Student: The target is a peptidase A2 domain-containing protein from Eubacteriales, possibly just one domain of it: MNGYRAGKKYTTHFSAFRRRSNSGRDGSNLVIIIPIRSSRHLVETYIQIYDAQRQATAYVALDTGAVFTVITPALARQIGLKDSLGALPVVSATGSQQANRYRVGCIQPGSEKITNLEVVVLNLPVQLKLDGLLGLNFLSRFITTFDYSAMEVRLQRLT

The starting design is a 65-residue minibinder: SEMFIFLNLPNPVDAEITVTVFEDDDGDVTADVTYDGRTIRVPPDDIQVDRKGDVTVVTVTVRLP

Predicted starting complex, target first:
């Protein structure tokens, strides 16, 4: 078959759920579904992250134990972060340390854009093999459902 | 190579959804969605592809009736 090209097929399964109404208010329709993988200890995912004209795809984990979103210095350099907002203590489940803050133009899980999010730049343990952690300042933008029955996390943007 | 697939649901329903993604040797990506025994081709504008190292990250927007 001249001109025929081989390819690869990938199949994945999602459980879609309608969000329950809360106090008569319908929330946003949009839901982003991230698979939970039983072989991973954290809920790990990919994001697009960019500022001005520099963009990267980053491998991160959701971390409800982190107040701020964390990115590594290498990722900060890759997207060209400038103009530190100063340092402040970063509190996590394991303690507190000082870190420089930056504002990132966009962090994008799937097609949903979160603009002007503050991040802190810190090294992460090499064993994690992560570019960052999505902390509470990111997660609080969503109704976040950790569904271990369906093995997925659902993010629904707050309007 | 590895693939990581996101699902983006503008109008969520109570359904089980299977996403099948095809990547040819040129790196062109297409996708089908199966639900309730029906399979439809995802429009190209509803597929976002990003790459990181050996991983292809695909975001599929699924518009269910």
């Amino acid at each position: 078959m001249n001109g025929y090209r081989a390819g690869k097929k990938y199949t994945t399964h999602f459980s879609a759920f309608r969000r329950r109404s809360n106090s008569g208010r319908d929330g946003s329709n949009l839901v982003i579904i991230i698979p939970i993988r039983s072989s991973r200890h954290l809920v790990e995912t990919y994001i697009q992250i960019y500022d001005a004209q520099r963009q990267a795809t980053a491998y991160v984990a959701l971390d409800t134990g982190a107040v701020f979103t964390v990115i590594t210095p290498a990722l900060a350099r890759q997207i060209g972060l400038k103009d530190s907002l100063g340092a402040l203590p970063v509190v996590s489940a394991t303690g507190s340390q000082q870190a420089n803050r930056y504002r990132v133009g966009c962090i994008q899980p799937g097609s949903e854009k979160i603009t002007n999010l503050e991040v802190v730049v810190l090294n992460l343990p090499v064993q994690l093999k992560l570019d960052g952690l999505l902390g509470l300042n990111f997660l609080s933008r969503f109704i976040t459902t950790f569904d271990y029955s369906a093995m997925e996390v659902r993010l629904q943007r707050l309007t | 190579s590895e693939m990581f697939i996101f699902l983006n649901l503008p109008n969520p329903v109570d359904a089980e959804i299977t996403v099948t993604v095809f990547e040819d040797d040129d790196g062109d990506v297409t996708a089908d969605v199966t639900y309730d025994g029906r399979t439809i081709r995802v429009p190209p504008d509803d597929i976002q592809v990003d790459r990181k190292g050996d991983v292809t990250v695909v975001t599929v927007t699924v518009r269910l009736p």

Where do they meet?

Tutor: The binder's first strand runs along the target's Val31 to Ile33, and its second pairs with the target's Lys8 to Phe14. Its fifth and sixth strands face the target around Tyr46. All structures and binding effects here are model predictions, so experiments might show something different.

Student: What does F22Y do to the starting design?

Tutor: It is expected to leave affinity about the same. Either ring, on the binder's second strand, rests against the target's Lys9, and the added hydroxyl finds no partner. The start remains our reference, the best design so far.

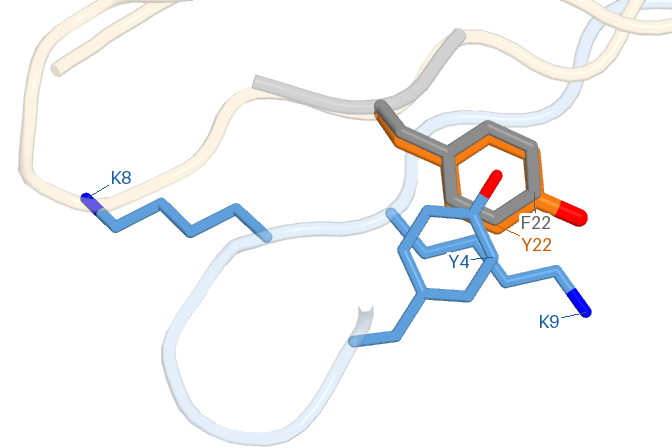
F22Y near the target's Lys8 and Lys9, with the old side chain gray, the new one orange and target residues blue. Dashes in these pictures mark polar contacts in a single prediction; only those that persist from model to model count as bonds in the text.

Student: What about V13Y, D14A and Q48S together?

Tutor: They are expected to reduce affinity sharply. In the reference, the binder's loop residues Val13 and Asp14 hydrogen-bond to the backbone of the target's Phe17 and Arg18, respectively, while its Gln48 only grazes the target. Disturbing that loop may be costly, but the variant has no reliable pose to inspect.

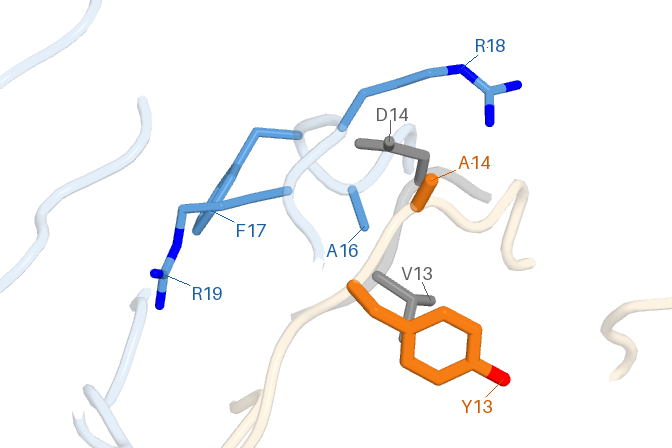
V13Y and D14A beside the target's Ala16, Phe17, Arg18 and Arg19.

Student: And I5F with D14S and D26S?

Tutor: A large reduction in affinity is expected, and the binder cannot be placed with confidence. Its Ile5 lay against the target's Thr12 and Phe14, where a ring might be too bulky. The swaps also alter the Arg18 partner and remove the acid that paired with the target's Arg5, so blame is uncertain.

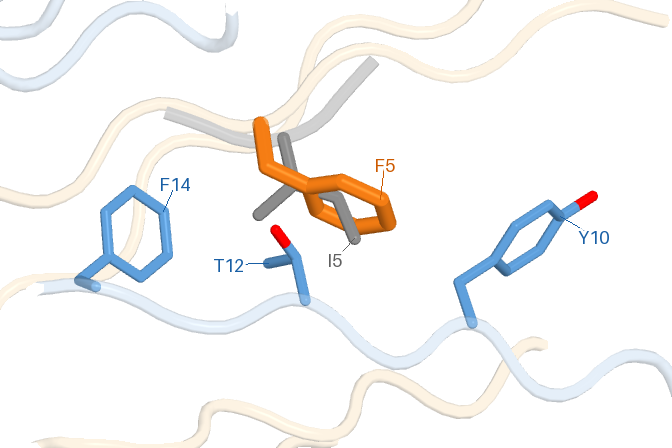
I5F near the target's Tyr10, Thr12 and Phe14.

Student: How do M3L, N11I and A15S fare?

Tutor: They too are expected to reduce affinity greatly, leaving no dependable pose. The binder's Met3 leaned on the target's Tyr10, Asn11 brushed the target's Asn29, and Ala15 shared a backbone hydrogen bond with the target's Ala16. These contacts don't single out a cause.

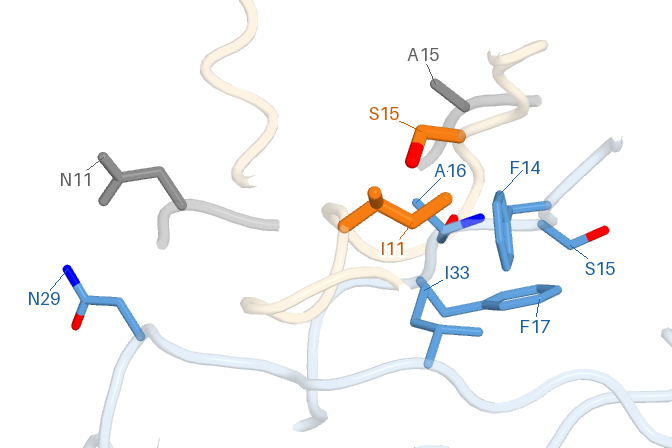
N11I and A15S laid onto the earlier design's pose, near the target's Ala16, Phe17 and Asn29.

Student: What happens with S1P?

Tutor: Expected affinity hardly moves. Serine and proline at the binder's tip both just skim the target's Lys8 and Tyr10, so little seems to be at stake. Ser1 stays.

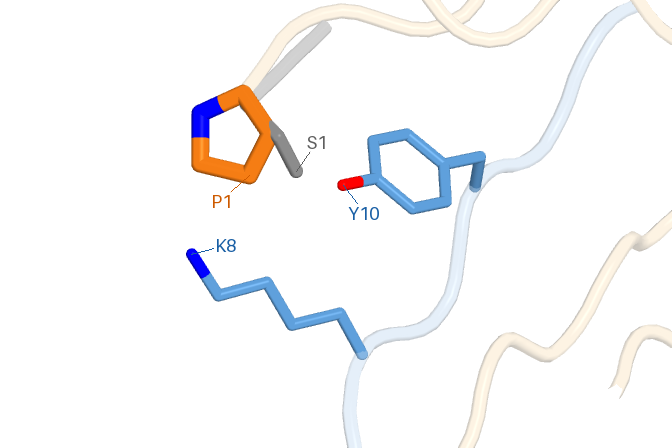
S1P beside the target's Lys8 and Tyr10.

Student: And V13I?

Tutor: No real change in affinity is expected, and the reference stands. The loop's backbone hydrogen bond to the target's Phe17 gives way to light contact with Ala16, Phe17 and Arg18, which suggests that this bond is dispensable.

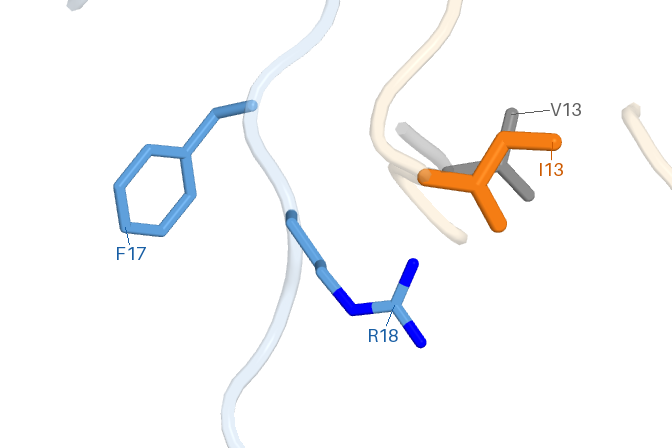
V13I near the target's Phe17 and Arg18.

Student: What comes of pairing N8V with K52N?

Tutor: The pair is expected to enhance affinity and becomes the reference. On the first strand, Val8 trades a hydrogen bond to the target's Ser111 for nonpolar contact with Leu30. On the fifth, Asn52 gives up lysine's salt bridge to the target's Asp131 and its contact with Ala58, but stays against Tyr46 and Thr57 and hydrogen-bonds to the Thr57 backbone. The binder's Arg51 also gains a hydrogen bond to Thr57. Either swap could account for the gain.

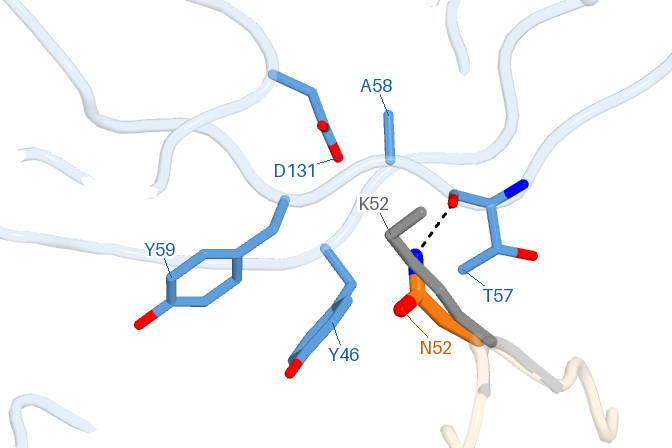
K52N among the target's Tyr46, Thr57, Ala58, Tyr59 and Asp131.

Student: Building on that, what do L7M and F22D do?

Tutor: They are expected to reduce affinity, so neither is kept. Met7 retains leucine's contacts with the target's Phe14 and Ile33. Asp22, despite its opposite charge, hardly reaches the target's Lys9, and the binder's Glu2 loses a salt bridge to the target's Arg37. Losing the ring against lysine's hydrocarbon stem is a plausible cause, though untested alone.

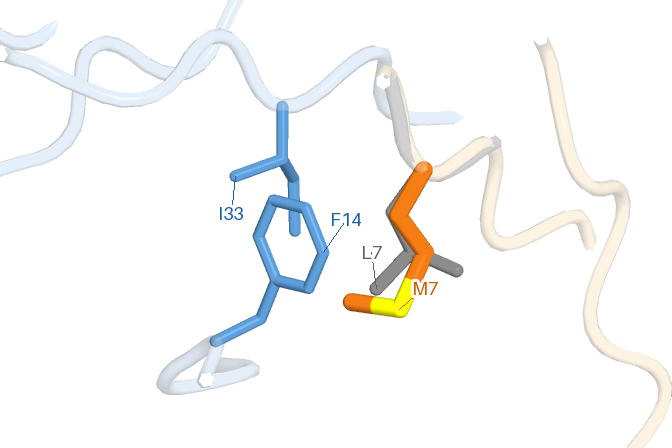
L7M beside the target's Phe14 and Ile33.

Student: What about I5T?

Tutor: This swap is expected to enhance affinity, and it joins the reference. Threonine keeps the contact with the target's Phe14 but lets go of Thr12, while the binder's neighboring Phe4 gains contact with the target's Ile34. A smaller side chain that still suits a strand may let this stretch settle more snugly.

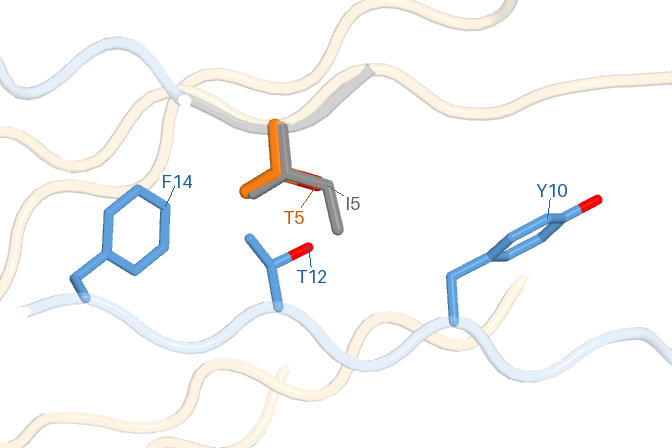
I5T near the target's Tyr10, Thr12 and Phe14.

Student: And V57Y?

Tutor: Affinity is expected to fall steeply, so Val57 stays. On the sixth strand, tyrosine keeps valine's contact with the target's Tyr46 and adds Tyr59. However, the binder's Phe4 loses the target's Ile34, and Ser1 loses hydrogen bonds to the target's Lys8 and Tyr10. The larger ring may shift the binder enough to outweigh its new contacts.

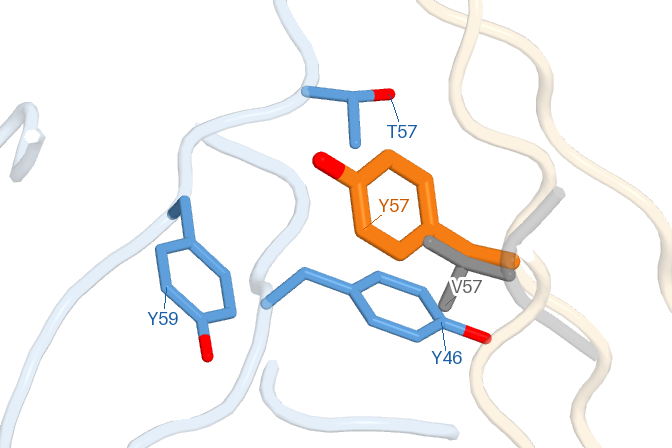
V57Y beside the target's Tyr46, Thr57 and Tyr59.

Student: How does the combination of M3D, D14L and Q48M do?

Tutor: It is expected to reduce affinity severely, and no trustworthy pose emerges. The binder's position 3 gains a charge where methionine lay on the target's Tyr10, and Leu14 has no side-chain group to hydrogen-bond with the target's Arg18. Either could matter, as could the swap at the lightly engaged position 48.

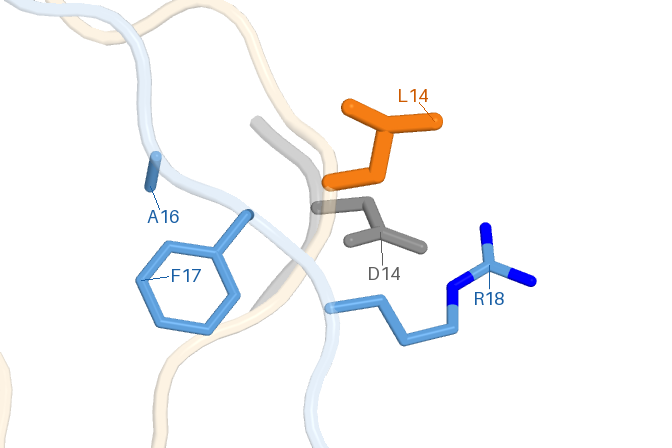
D14L near the target's Ala16, Phe17 and Arg18.

Student: What does L9I do?

Tutor: It is expected to reduce affinity by a wide margin. The first strand keeps its backbone hydrogen bond to the target's Val31, but isoleucine loses leucine's contacts with Ala16 and Ile33. The binder's Phe4 also slips off the target's Ile34. The two side chains are isomers, so shape is the likely reason: leucine branches farther from the backbone and may reach where isoleucine cannot.

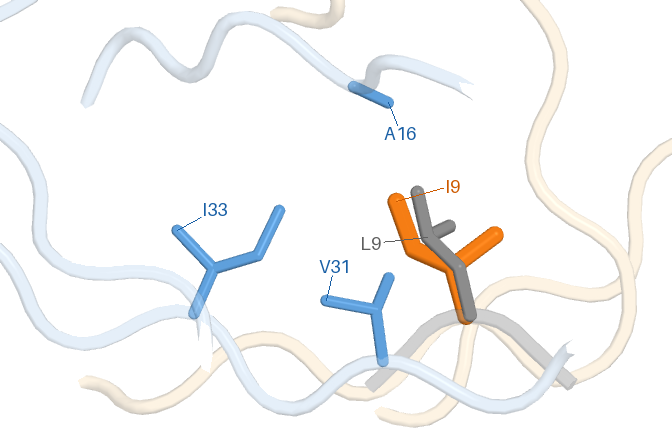
L9I among the target's Ala16, Val31 and Ile33.

Student: And F6I, I17L and D25E together?

Tutor: They are expected to enhance affinity, and all three carry forward. On the second strand, Leu17 keeps its backbone pairing with the target's Phe14, adds a backbone hydrogen bond to His13 and nestles against Ala16. Ile6 only brushes the target's Ile32, Ile34, Tyr46 and Gly110, which phenylalanine pressed against, and Glu25 stays peripheral. The binder's Leu9 gains contact with the target's Val31, and Pro10 a backbone bond with Leu30, although Arg51 loses its bond to the target's Thr57. Closer strand pairing may explain the gain, but no swap is isolated.

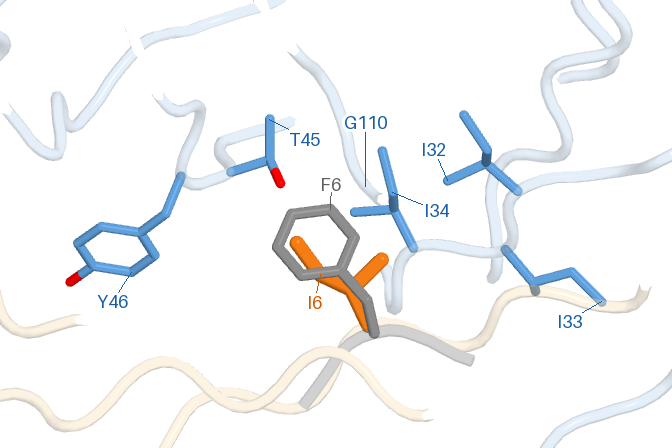
F6I near the target's Ile32, Ile34, Tyr46 and Gly110.

Student: What follows from F4L, E25K and V55E?

Tutor: A major reduction in affinity is expected, with no convincing pose. The binder's Phe4 spanned the target's Ile34, Pro35, Arg37, Thr45 and Tyr46, a patch leucine may not cover. Glu55 puts a charge where valine met Tyr46, and Lys25 reverses a charge at the edge. Their effects can't be separated.

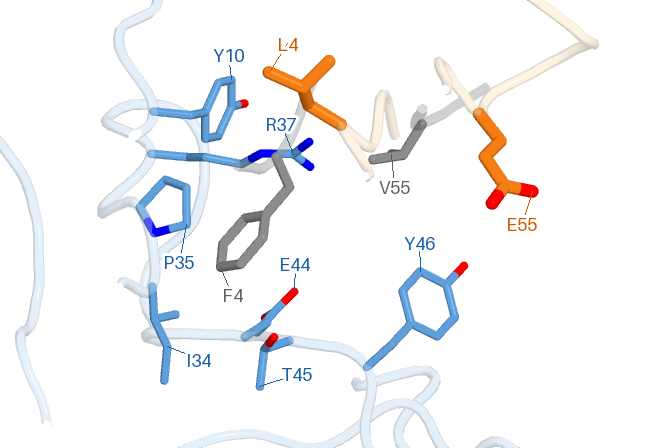
F4L and V55E near the target's Ile34, Pro35, Arg37 and Tyr46.

Student: What about T5L, N11E and D50P?

Tutor: These are expected to reduce affinity markedly, and the binder's placement becomes uncertain. Leucine adds bulk where Thr5 met the target's Phe14, while the binder's Asn11 had no stable partner. Proline removes Asp50's side-chain bonding group beside the target's Gln48 and may distort the fifth strand.

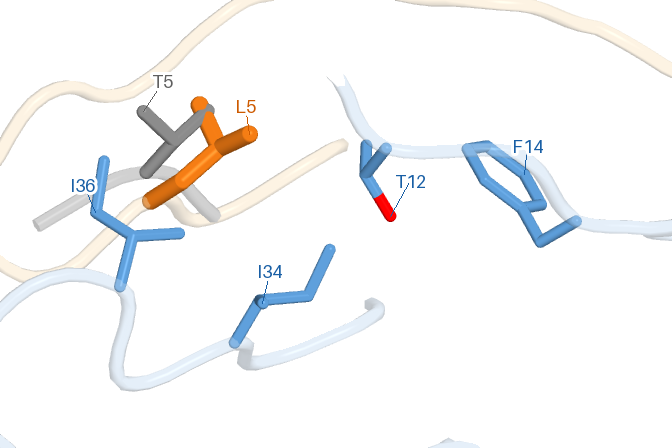
T5L near the target's Thr12, Phe14 and Ile34.

Student: And E25D?

Tutor: Affinity is expected to stay roughly level, so Glu25 remains. Aspartate sits more firmly against the target's Ala6, while the binder's Glu16 loses the target's His13 and Thr18 leans on it instead. Either acid seems acceptable here, which suggests that D25E contributed little earlier.

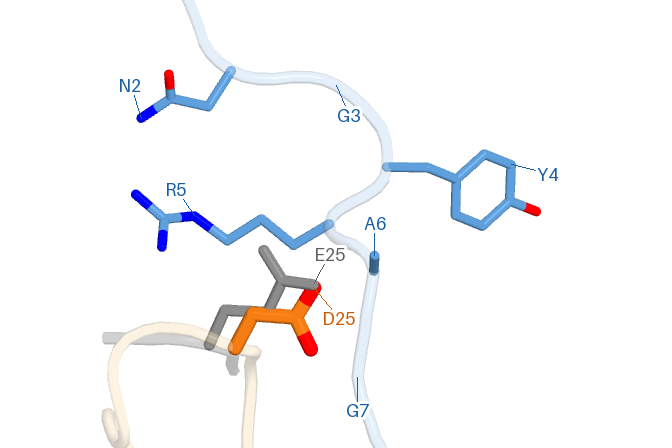
E25D beside the target's Arg5, Ala6 and Gly7.

Student: How do L7M, E16R and V19I fare?

Tutor: They are expected to reduce affinity heavily, without a credible pose. The binder's Leu7 and Val19 both rested on the target's Phe14, and Glu16 hydrogen-bonded to the target's His13 and Ser15. Crowding at Phe14 or loss of the acid could be responsible.

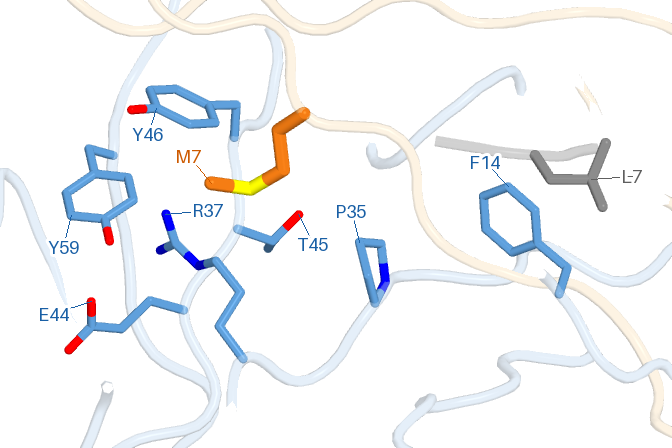
L7M laid onto the earlier design's pose, with the target's Phe14, Pro35 and Tyr46.

Student: Which design comes out best overall?

Tutor: The one carrying I5T, F6I, N8V, I17L, D25E and K52N. It has a confidently predicted interface and is expected to enhance affinity greatly over the start: SEMFTILVLPNPVDAELTVTVFEDEDGDVTADVTYDGRTIRVPPDDIQVDRNGDVTVVTVTVRLP

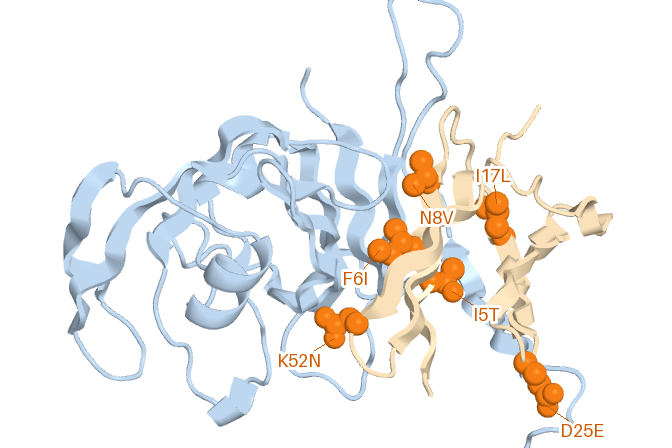
The final complex, with the target pale blue, the binder pale orange and side chains that differ from the start as orange spheres.

Student: So what does this target want from a binder?

Tutor: The predictions favor two paired strands, with binder residues 7 to 10 along the target's Leu30 to Ile33, and binder residues 15 to 23 along the target's Lys8 to Ala16. Nonpolar side chains fill in around them: the binder's Phe4 by the target's Ile34 and Pro35, Leu7 and Val19 on Phe14, and Val55 and Val57 on Tyr46. Single swaps give the clearest guidance, favoring leucine at binder position 9, threonine over isoleucine at 5, and compact valine at 57. Either phenylalanine or tyrosine suits position 22.

The binder's Ile6, Val8, Leu17 and Asn52 are favored only as parts of combinations. Its Asp14, Glu16 and Asp50 supply hydrogen bonds and seem worth keeping, though none is changed alone. The predictions argue against isoleucine at 9 and tyrosine at 57 and, less certainly, against bulk at 5, a smaller side chain at 4, or acids at 3, 22 and 55.